Our starting design is an antibody Fv, modelled against a helical surface of a bacterial DUF3848 domain-containing protein.

Target sequence: MDEKDFLELLISDRMAMHYDRFKKECPPTAEQAAEAEEADRVHELLYRQLTPEQRELLELYEDGVNSGAARENEFYYRAGFRDGINLDRLIKEMKEKR

Starting design: VH: QVQLKQSDAELVKPGASVKISCKASGYNSNSRYMHWVKQKPEQGLDWIGYINIRSGGTKYNEKFKDKVTLTADKSSSTASMHLNSLTSEDSAVYFCKRGLPLRGYWGQGTTLTVSS VL: DILMTQSHKFMSTSVGDRVSITCKASQDIKSLVAWYQQKPGRSPKVLIYSASRRHTGVPDRFTGSGSGTDFTLTISNVQSEDLTDYFCQQGYSEPYTFGVGTKLELK

The predicted pose of the binder on its target:
Amino acid sequence: MDEKDFLELLISDRMAMHYDRFKKECPPTAEQAAEAEEADRVHELLYRQLTPEQRELLELYEDGVNSGAARENEFYYRAGFRDGINLDRLIKEMKEKR
Amino acid sequence: QVQLKQSDAELVKPGASVKISCKASGYNSNSRYMHWVKQKPEQGLDWIGYINIRSGGTKYNEKFKDKVTLTADKSSSTASMHLNSLTSEDSAVYFCKRGLPLRGYWGQGTTLTVSS
Amino acid sequence: DILMTQSHKFMSTSVGDRVSITCKASQDIKSLVAWYQQKPGRSPKVLIYSASRRHTGVPDRFTGSGSGTDFTLTISNVQSEDLTDYFCQQGYSEPYTFGVGTKLELK
């Protein structure tokens, strides 16, 4: 495994870890949990009323939304990871700008 | 990228019960539904059923409804398939699958061997 | 249950050829069919969904066509890695049944 492949594996592993930490360390409030449960209930009711073709469209739509969110989340994680590695340099550059 | 990791191969005796798990890892919740599929050597694929990981709602192929129970743990992103009263006819590779054609991913498969 | 029939269990071809694998549904399933490729010891991979939509990363040589009851997966310019198993699945009505598969072999 070369260094580049190892770095990609590390980043992927760390993102999975942070996802699990978020779920554990930031549990929803009672109001947030109720809103999520209602949303899931409504989605199930809608899904059961849809034709097979409409169900496929709904799933494709949701997959597209989820893929976009996942791509954006990865971008921000990598940017923050890079900024963390370069923190001293970034602080120096900010001070020189005043 | 979606990763589905299934539990390890099982060797069990007739009459026993077994649980096969499927964990989605990372931020890859592109579908609410986890499907399960049975594949026997030189025989086709059988759709077992699905579970909505968020609501717990299930649907079963009638062929499997007395053999299989599907469950999900929303907090761990893990779906499980419970097989009861095992016989040699239950020996197969079992797959979990996130069911969207656009982003459809199959787990690596769990081989179940039922042998006396 | 909707029966998905793949009339040829085995098909022989040569590298560089064009081959068509068929799947027939026992009733109108609109365009709700997927095509899978499965190599020995591996999990199935989606090639085509919604009858004609190519899944991300699938080479252009794989095309799907058909609607209603008759569906075709066409492989143009067959490569050696394409010599494996292919099957269809309908997504119209539960249980979501599969074809028994077609094994593509070297002539």

The structures and binding effects here are plausible, but they are computed rather than measured. Numbering is sequential along each chain. HC and LC mark the antibody's heavy and light chains, and unmarked residues belong to the target.

The site is rich in acids. HC Arg32, HC Arg54 and HC Arg103 form salt bridges there, while HC Tyr27 rests on Tyr19 and Ala70. The light chain covers Pro52 through Leu60. Each step is compared with the baseline, our best design so far.

## Step 1: LC 32

We mutate LC leucine 32 to glutamate, and the predicted loss is large. This CDR-L1 leucine lies against Pro52, Glu53 and Glu56; with glutamate, the complex cannot be modelled reliably. An acid between two acids is probably repelled.

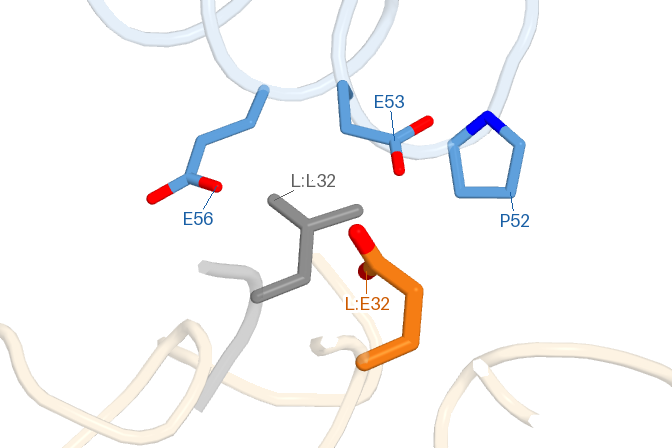
LC leucine 32 to glutamate near Pro52, Glu53 and Glu56, with the old side chain gray, the new one orange and target residues blue. Dashes in these pictures mark polar contacts in a single prediction; the description keeps to bonds found in a majority of the models.

## Step 2: HC 32

HC arginine 32 to tyrosine, in CDR-H1, is predicted to be harmless. Salt bridges to Asp40 and Glu62 and a hydrogen bond to His43 give way to packing against His43 and Glu62. Ring contact may compensate for the charge, but the baseline stays.

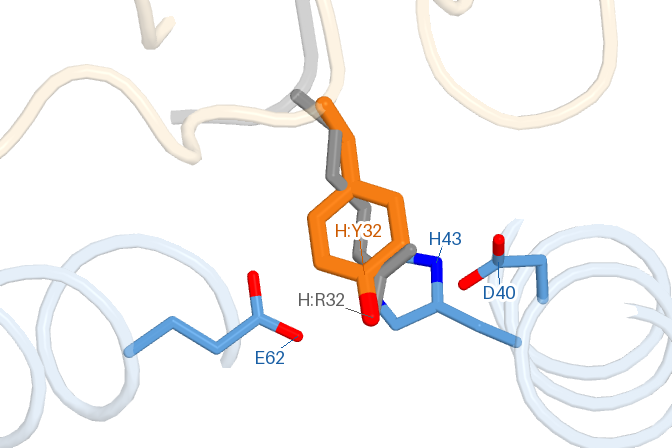
HC arginine 32 to tyrosine beside Asp40, His43 and Glu62.

## Step 3: HC 26, LC 32 and LC 91

Together, HC glycine 26 to glutamine, LC leucine 32 to valine and LC glycine 91 to serine leave predicted binding about level. The glutamine settles against Tyr19, the valine keeps only Glu53, and the serine, like the glycine, just grazes Pro52. Gains and losses may cancel.

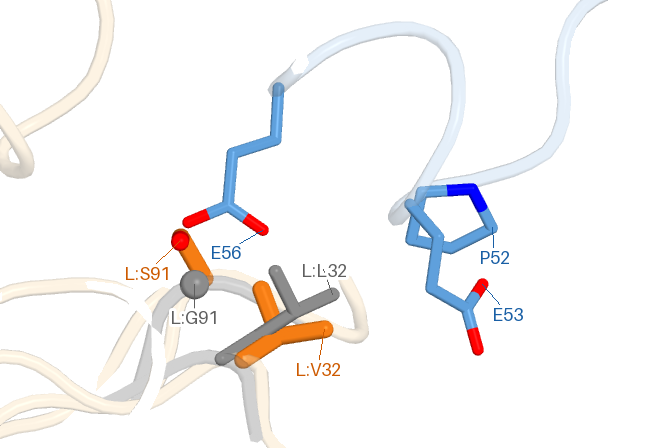
LC leucine 32 to valine and LC glycine 91 to serine near Pro52, Glu53 and Glu56.

## Step 4: HC 33, 54 and 55

HC tyrosine 33 to leucine, HC arginine 54 to histidine and HC serine 55 to histidine are predicted to weaken binding greatly. No dependable pose remains. The tyrosine had hydrogen-bonded to Glu44 and touched Tyr47 and Glu59, and the arginine had paired with Asp40. Leucine has no hydroxyl and histidine is mostly uncharged, though we cannot apportion the blame.

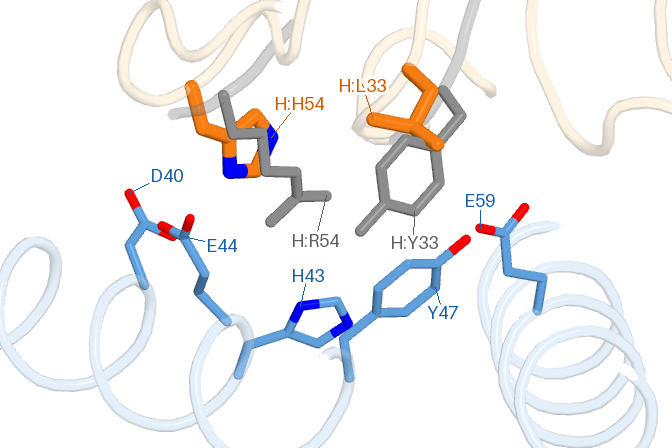
HC tyrosine 33 to leucine and HC arginine 54 to histidine near Asp40, Glu44, Tyr47 and Glu59.

## Step 5: HC 31, HC 32 and LC 92

With HC serine 31 to alanine, HC arginine 32 to lysine and LC tyrosine 92 to isoleucine, the design is inferior by the score. The lysine keeps the Glu62 bridge but loses Asp40 and His43, while the isoleucine still meets Pro52. Perhaps His43 needs a flat partner, as arginine and tyrosine both are, but three mutations leave that open.

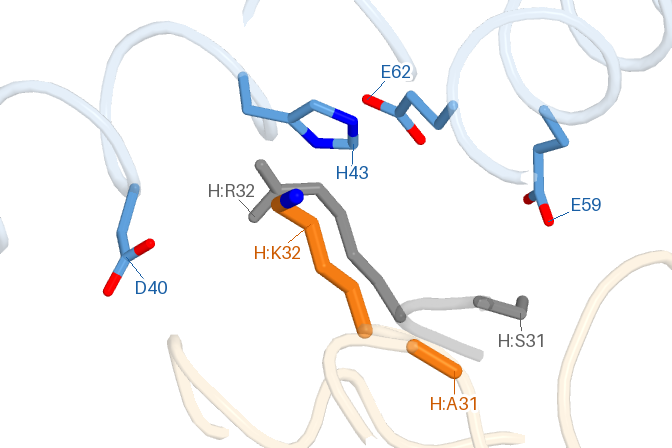
HC arginine 32 to lysine and HC serine 31 to alanine near Asp40, His43 and Glu62.

## Step 6: HC 100

HC leucine 100 to arginine, in CDR-H3, makes no real predicted difference. The arginine preserves the packing on Glu59 and adds salt bridges to Glu56 and Glu59. Stripping water from those charges may cost what pairing them earns.

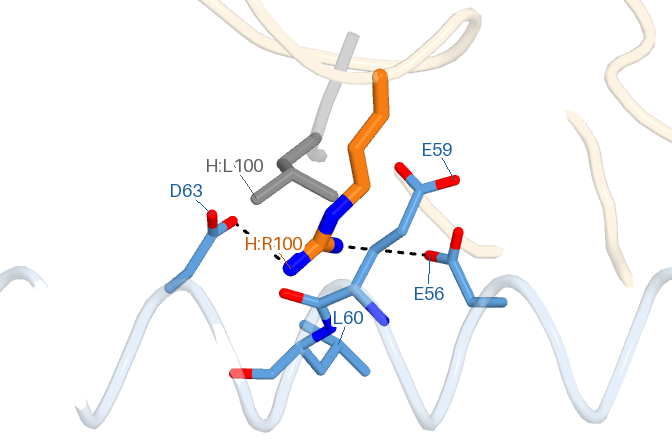
HC leucine 100 to arginine beside Glu56 and Glu59.

## Step 7: HC 52

HC asparagine 52 to aspartate is predicted to be harmful. In CDR-H2, a hydrogen bond to Glu44 becomes a meeting of like charges. HC Tyr33 also loses Glu44, and HC Arg32 loses Glu62, suggesting that the repulsion disturbs neighbors.

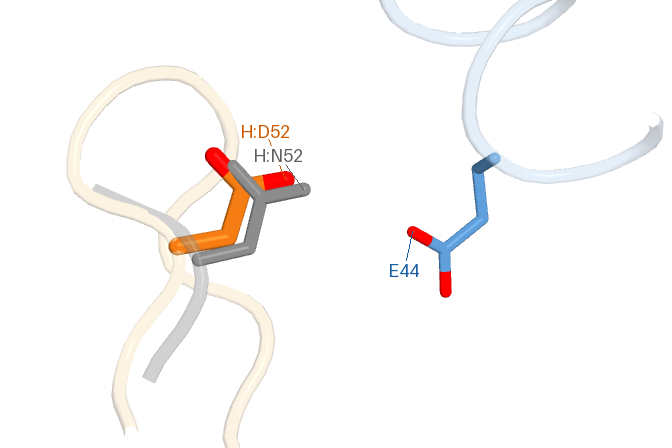
HC asparagine 52 to aspartate beside Glu44.

## Step 8: HC 29, HC 103 and LC 32

Combining HC serine 29 to phenylalanine, HC arginine 103 to lysine and LC leucine 32 to tyrosine brings a large predicted loss. The pose becomes uncertain. The serine had no lasting contact, the arginine bridged to Asp63, and the leucine fitted against Pro52, Glu53 and Glu56. Either new ring might crowd the interface.

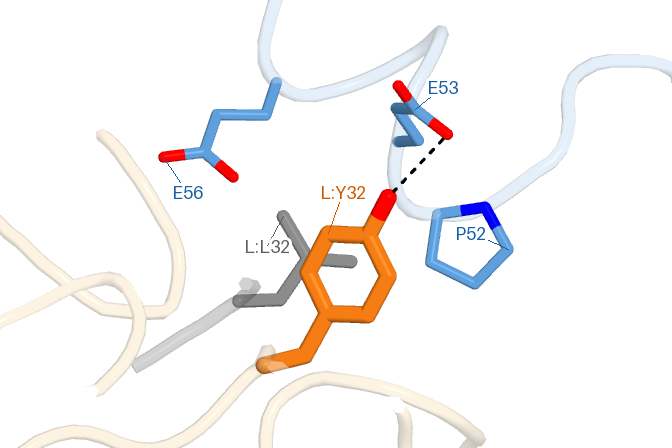
LC leucine 32 to tyrosine near Pro52, Glu53 and Glu56.

## Step 9: HC 31, HC 102 and LC 50

HC serine 31 to glycine, HC leucine 102 to valine and LC serine 50 to phenylalanine are predicted to be harmless. The phenylalanine trades a hydrogen bond to Glu56 for packing on Glu56, Leu57 and Leu60, and the valine reaches Glu56 and Leu60. Extra contact brings no net benefit, so the baseline stands.

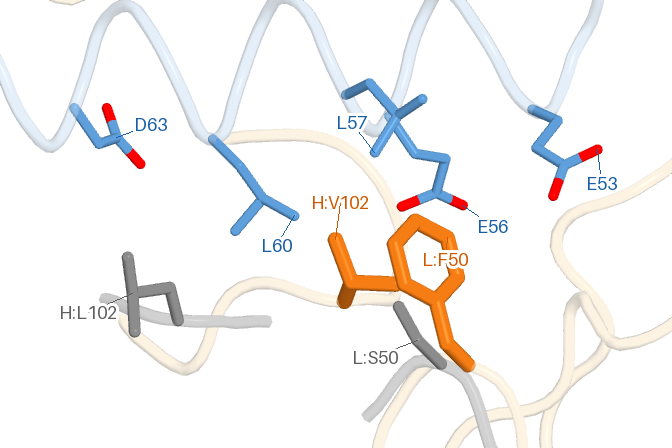
LC serine 50 to phenylalanine and HC leucine 102 to valine near Glu56, Leu57 and Leu60.

## Step 10: LC 32

LC leucine 32 to alanine is predicted to weaken binding severely, leaving no trustworthy pose. Alanine adds no charge, so the leucine's bulk against Pro52, Glu53 and Glu56 seems to matter. With valine tolerated in step 3, this position appears to suit a medium, branched hydrophobe.

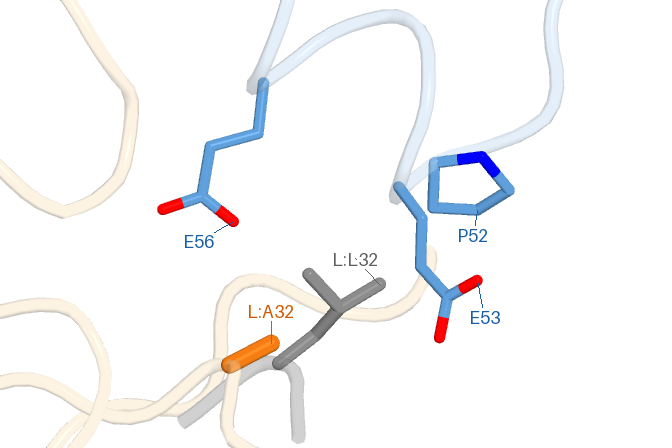
LC leucine 32 to alanine near Pro52, Glu53 and Glu56.

## Step 11: HC 26

HC glycine 26 to tryptophan gives a predicted gain. Glycine only brushed Tyr19, whereas the indole spreads across Met15, Tyr19 and Ala70, probably burying nonpolar surface that CDR-H1 had left open. HC Ser77 also gains a hydrogen bond to Tyr19. This becomes the baseline.

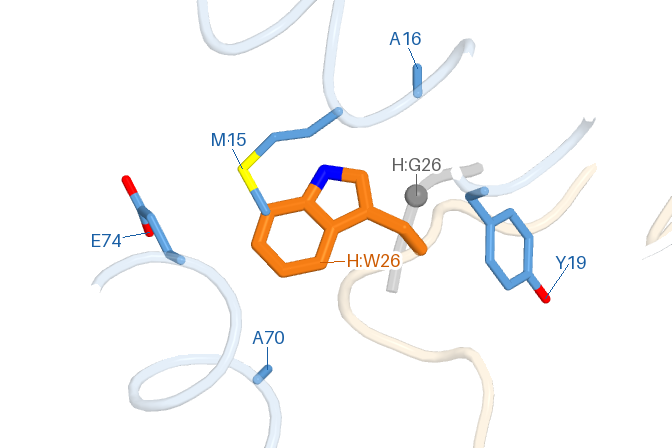
HC glycine 26 to tryptophan near Met15, Tyr19 and Ala70.

## Step 12: HC 32, 99 and 103

Next come HC arginine 32 to tyrosine, HC glycine 99 to histidine and HC arginine 103 to lysine, together superior by the score. The tyrosine again swaps salt bridges for packing on His43 and Glu62, while HC Lys74 picks up a bridge to Asp40. The histidine hardly reaches Glu59, and the lysine loosens the hold on Leu60 and Asp63. These contacts do not readily explain the gain, but all three mutations enter the baseline.

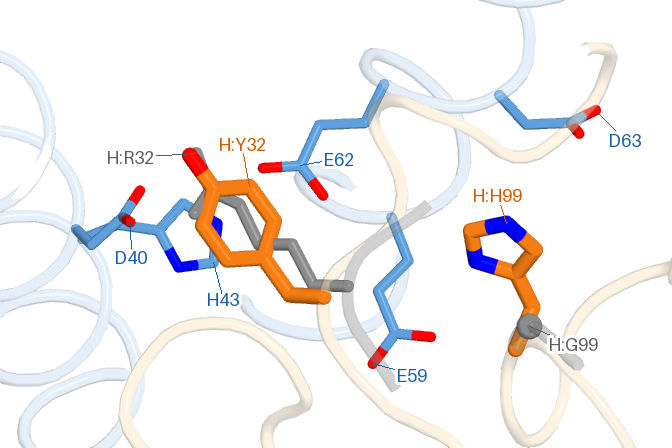
HC arginine 32 to tyrosine and HC glycine 99 to histidine near Asp40, His43, Glu59 and Glu62.

## Step 13: LC 92

LC tyrosine 92 to histidine, in CDR-L3, is predicted to be neutral. Either ring rests on Pro52, so the tyrosine's hydroxyl seems dispensable. The baseline is unchanged.

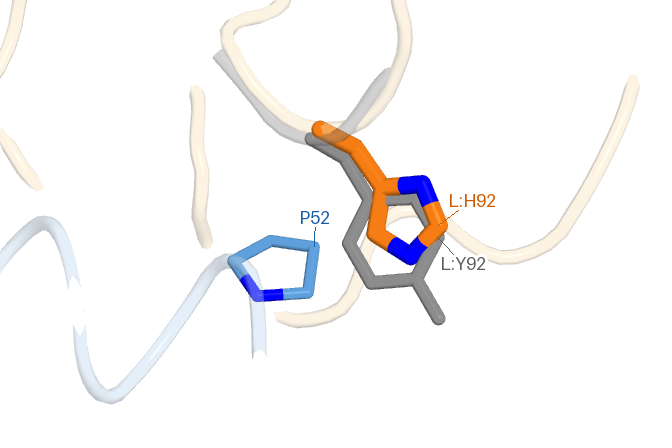
LC tyrosine 92 to histidine beside Pro52.

## Step 14: HC 53, HC 100 and LC 92

Predicted binding holds steady with HC isoleucine 53 to threonine, HC leucine 100 to arginine and LC tyrosine 92 to histidine. HC 53 stays off the target, and the histidine keeps Pro52. Where leucine now only skims Glu59, the arginine makes a backbone hydrogen bond, apparently too little to matter.

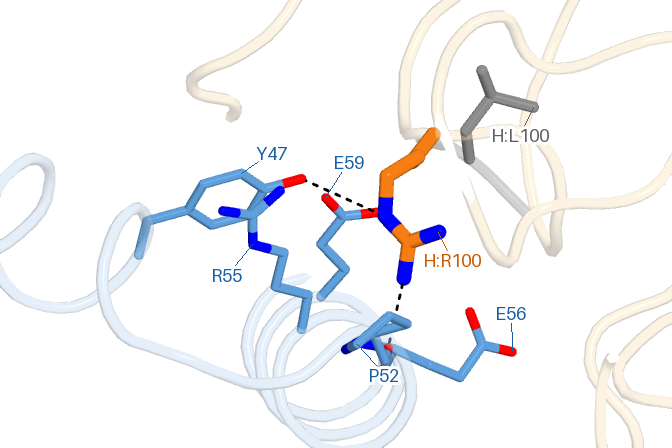
HC leucine 100 to arginine near Arg55, Glu56 and Glu59.

## Step 15: HC 26, 27 and 102

HC tryptophan 26 to tyrosine, HC tyrosine 27 to threonine and HC leucine 102 to histidine are predicted to be harmless. The new tyrosine covers Met15, Ala16 and Tyr19 but misses Ala70. The threonine keeps Ala70 and drops Ser67, and HC 102 shifts from Glu56 to Asp63. A smaller aromatic may suffice at HC 26, though the baseline keeps tryptophan.

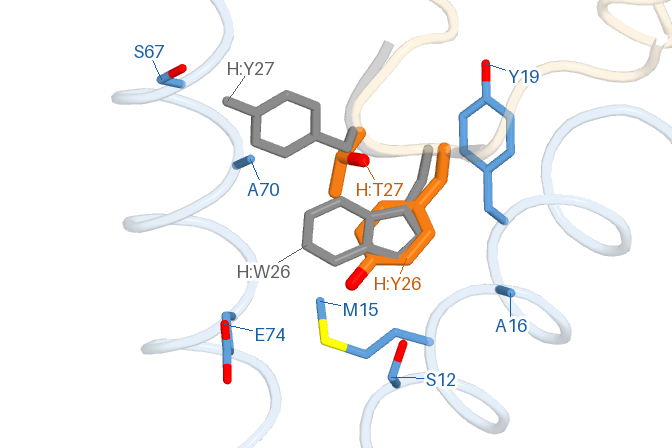
HC tryptophan 26 to tyrosine and HC tyrosine 27 to threonine near Met15, Tyr19, Ser67 and Ala70.

## Step 16: HC 99, LC 92 and LC 96

We see a predicted loss from HC histidine 99 to glycine, LC tyrosine 92 to arginine and LC tyrosine 96 to leucine. The arginine retains Pro52 and even bridges to Glu53, while LC 96 loses a faint touch on Arg55. HC 99 stays marginal to Glu59. The removed rings might support the loops, but the contacts leave the cause unclear.

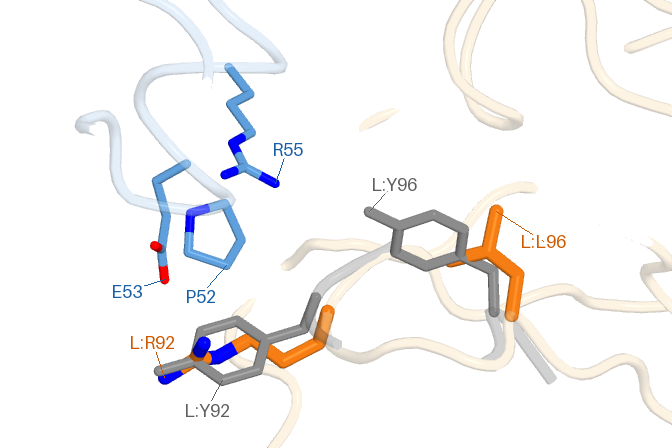
LC tyrosine 92 to arginine and LC tyrosine 96 to leucine near Pro52, Glu53 and Arg55.

## Step 17: HC 53, 100 and 102

HC isoleucine 53 to threonine, HC leucine 100 to arginine and HC leucine 102 to glycine are predicted to strengthen binding. The arginine now lies along Arg55, Glu56 and Glu59, with a backbone hydrogen bond to Glu59. The glycine gives up Glu56, and the threonine stays clear of the target. The first two mutations brought no gain in step 14, so glycine may give the arginine room, although it is never tested alone. All three are kept.

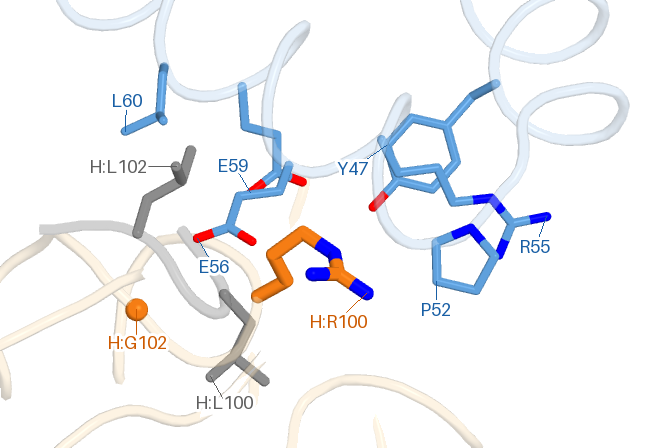
HC leucine 100 to arginine and HC leucine 102 to glycine near Arg55, Glu56 and Glu59.

## The final design

Step 17 gives the overall best, far superior to the start by the score and with a confidently predicted interface. It carries HC Trp26, Tyr32, Thr53, His99, Arg100, Gly102 and Lys103, with the light chain unchanged.

Final design: VH: QVQLKQSDAELVKPGASVKISCKASWYNSNSYYMHWVKQKPEQGLDWIGYINTRSGGTKYNEKFKDKVTLTADKSSSTASMHLNSLTSEDSAVYFCKRHRPGKGYWGQGTTLTVSS VL: DILMTQSHKFMSTSVGDRVSITCKASQDIKSLVAWYQQKPGRSPKVLIYSASRRHTGVPDRFTGSGSGTDFTLTISNVQSEDLTDYFCQQGYSEPYTFGVGTKLELK

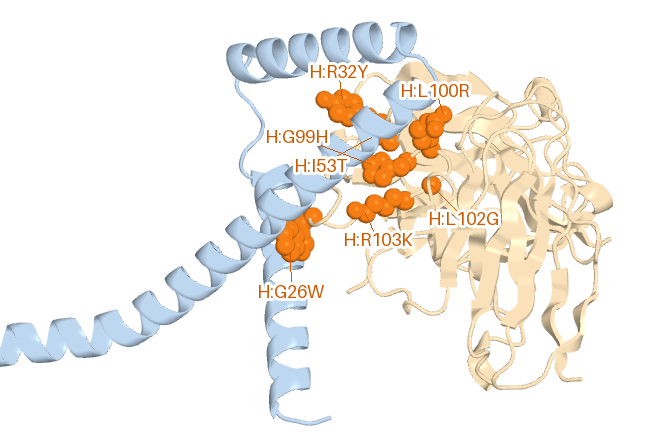
The whole final complex, with the target pale blue, the binder pale orange and side chains that differ from the start as orange spheres.

So what does this target want? The predictions favor a large aromatic at HC 26 over Met15, Ala16 and Tyr19, and a medium hydrophobe, preferably leucine, at LC 32. They accept tyrosine or arginine at HC 32 against His43, and tyrosine or histidine at LC 92 on Pro52. Less certainly, they favor keeping HC Tyr33 on Tyr47, HC Arg54 on Asp40 and a basic HC 103 near Asp63, and pairing HC Arg100 with HC Gly102.

They disfavor acids at LC 32 and HC 52, which face target glutamates, and shrinking LC 32 to alanine. Even on this acidic surface, an extra salt bridge does not by itself ensure a predicted gain.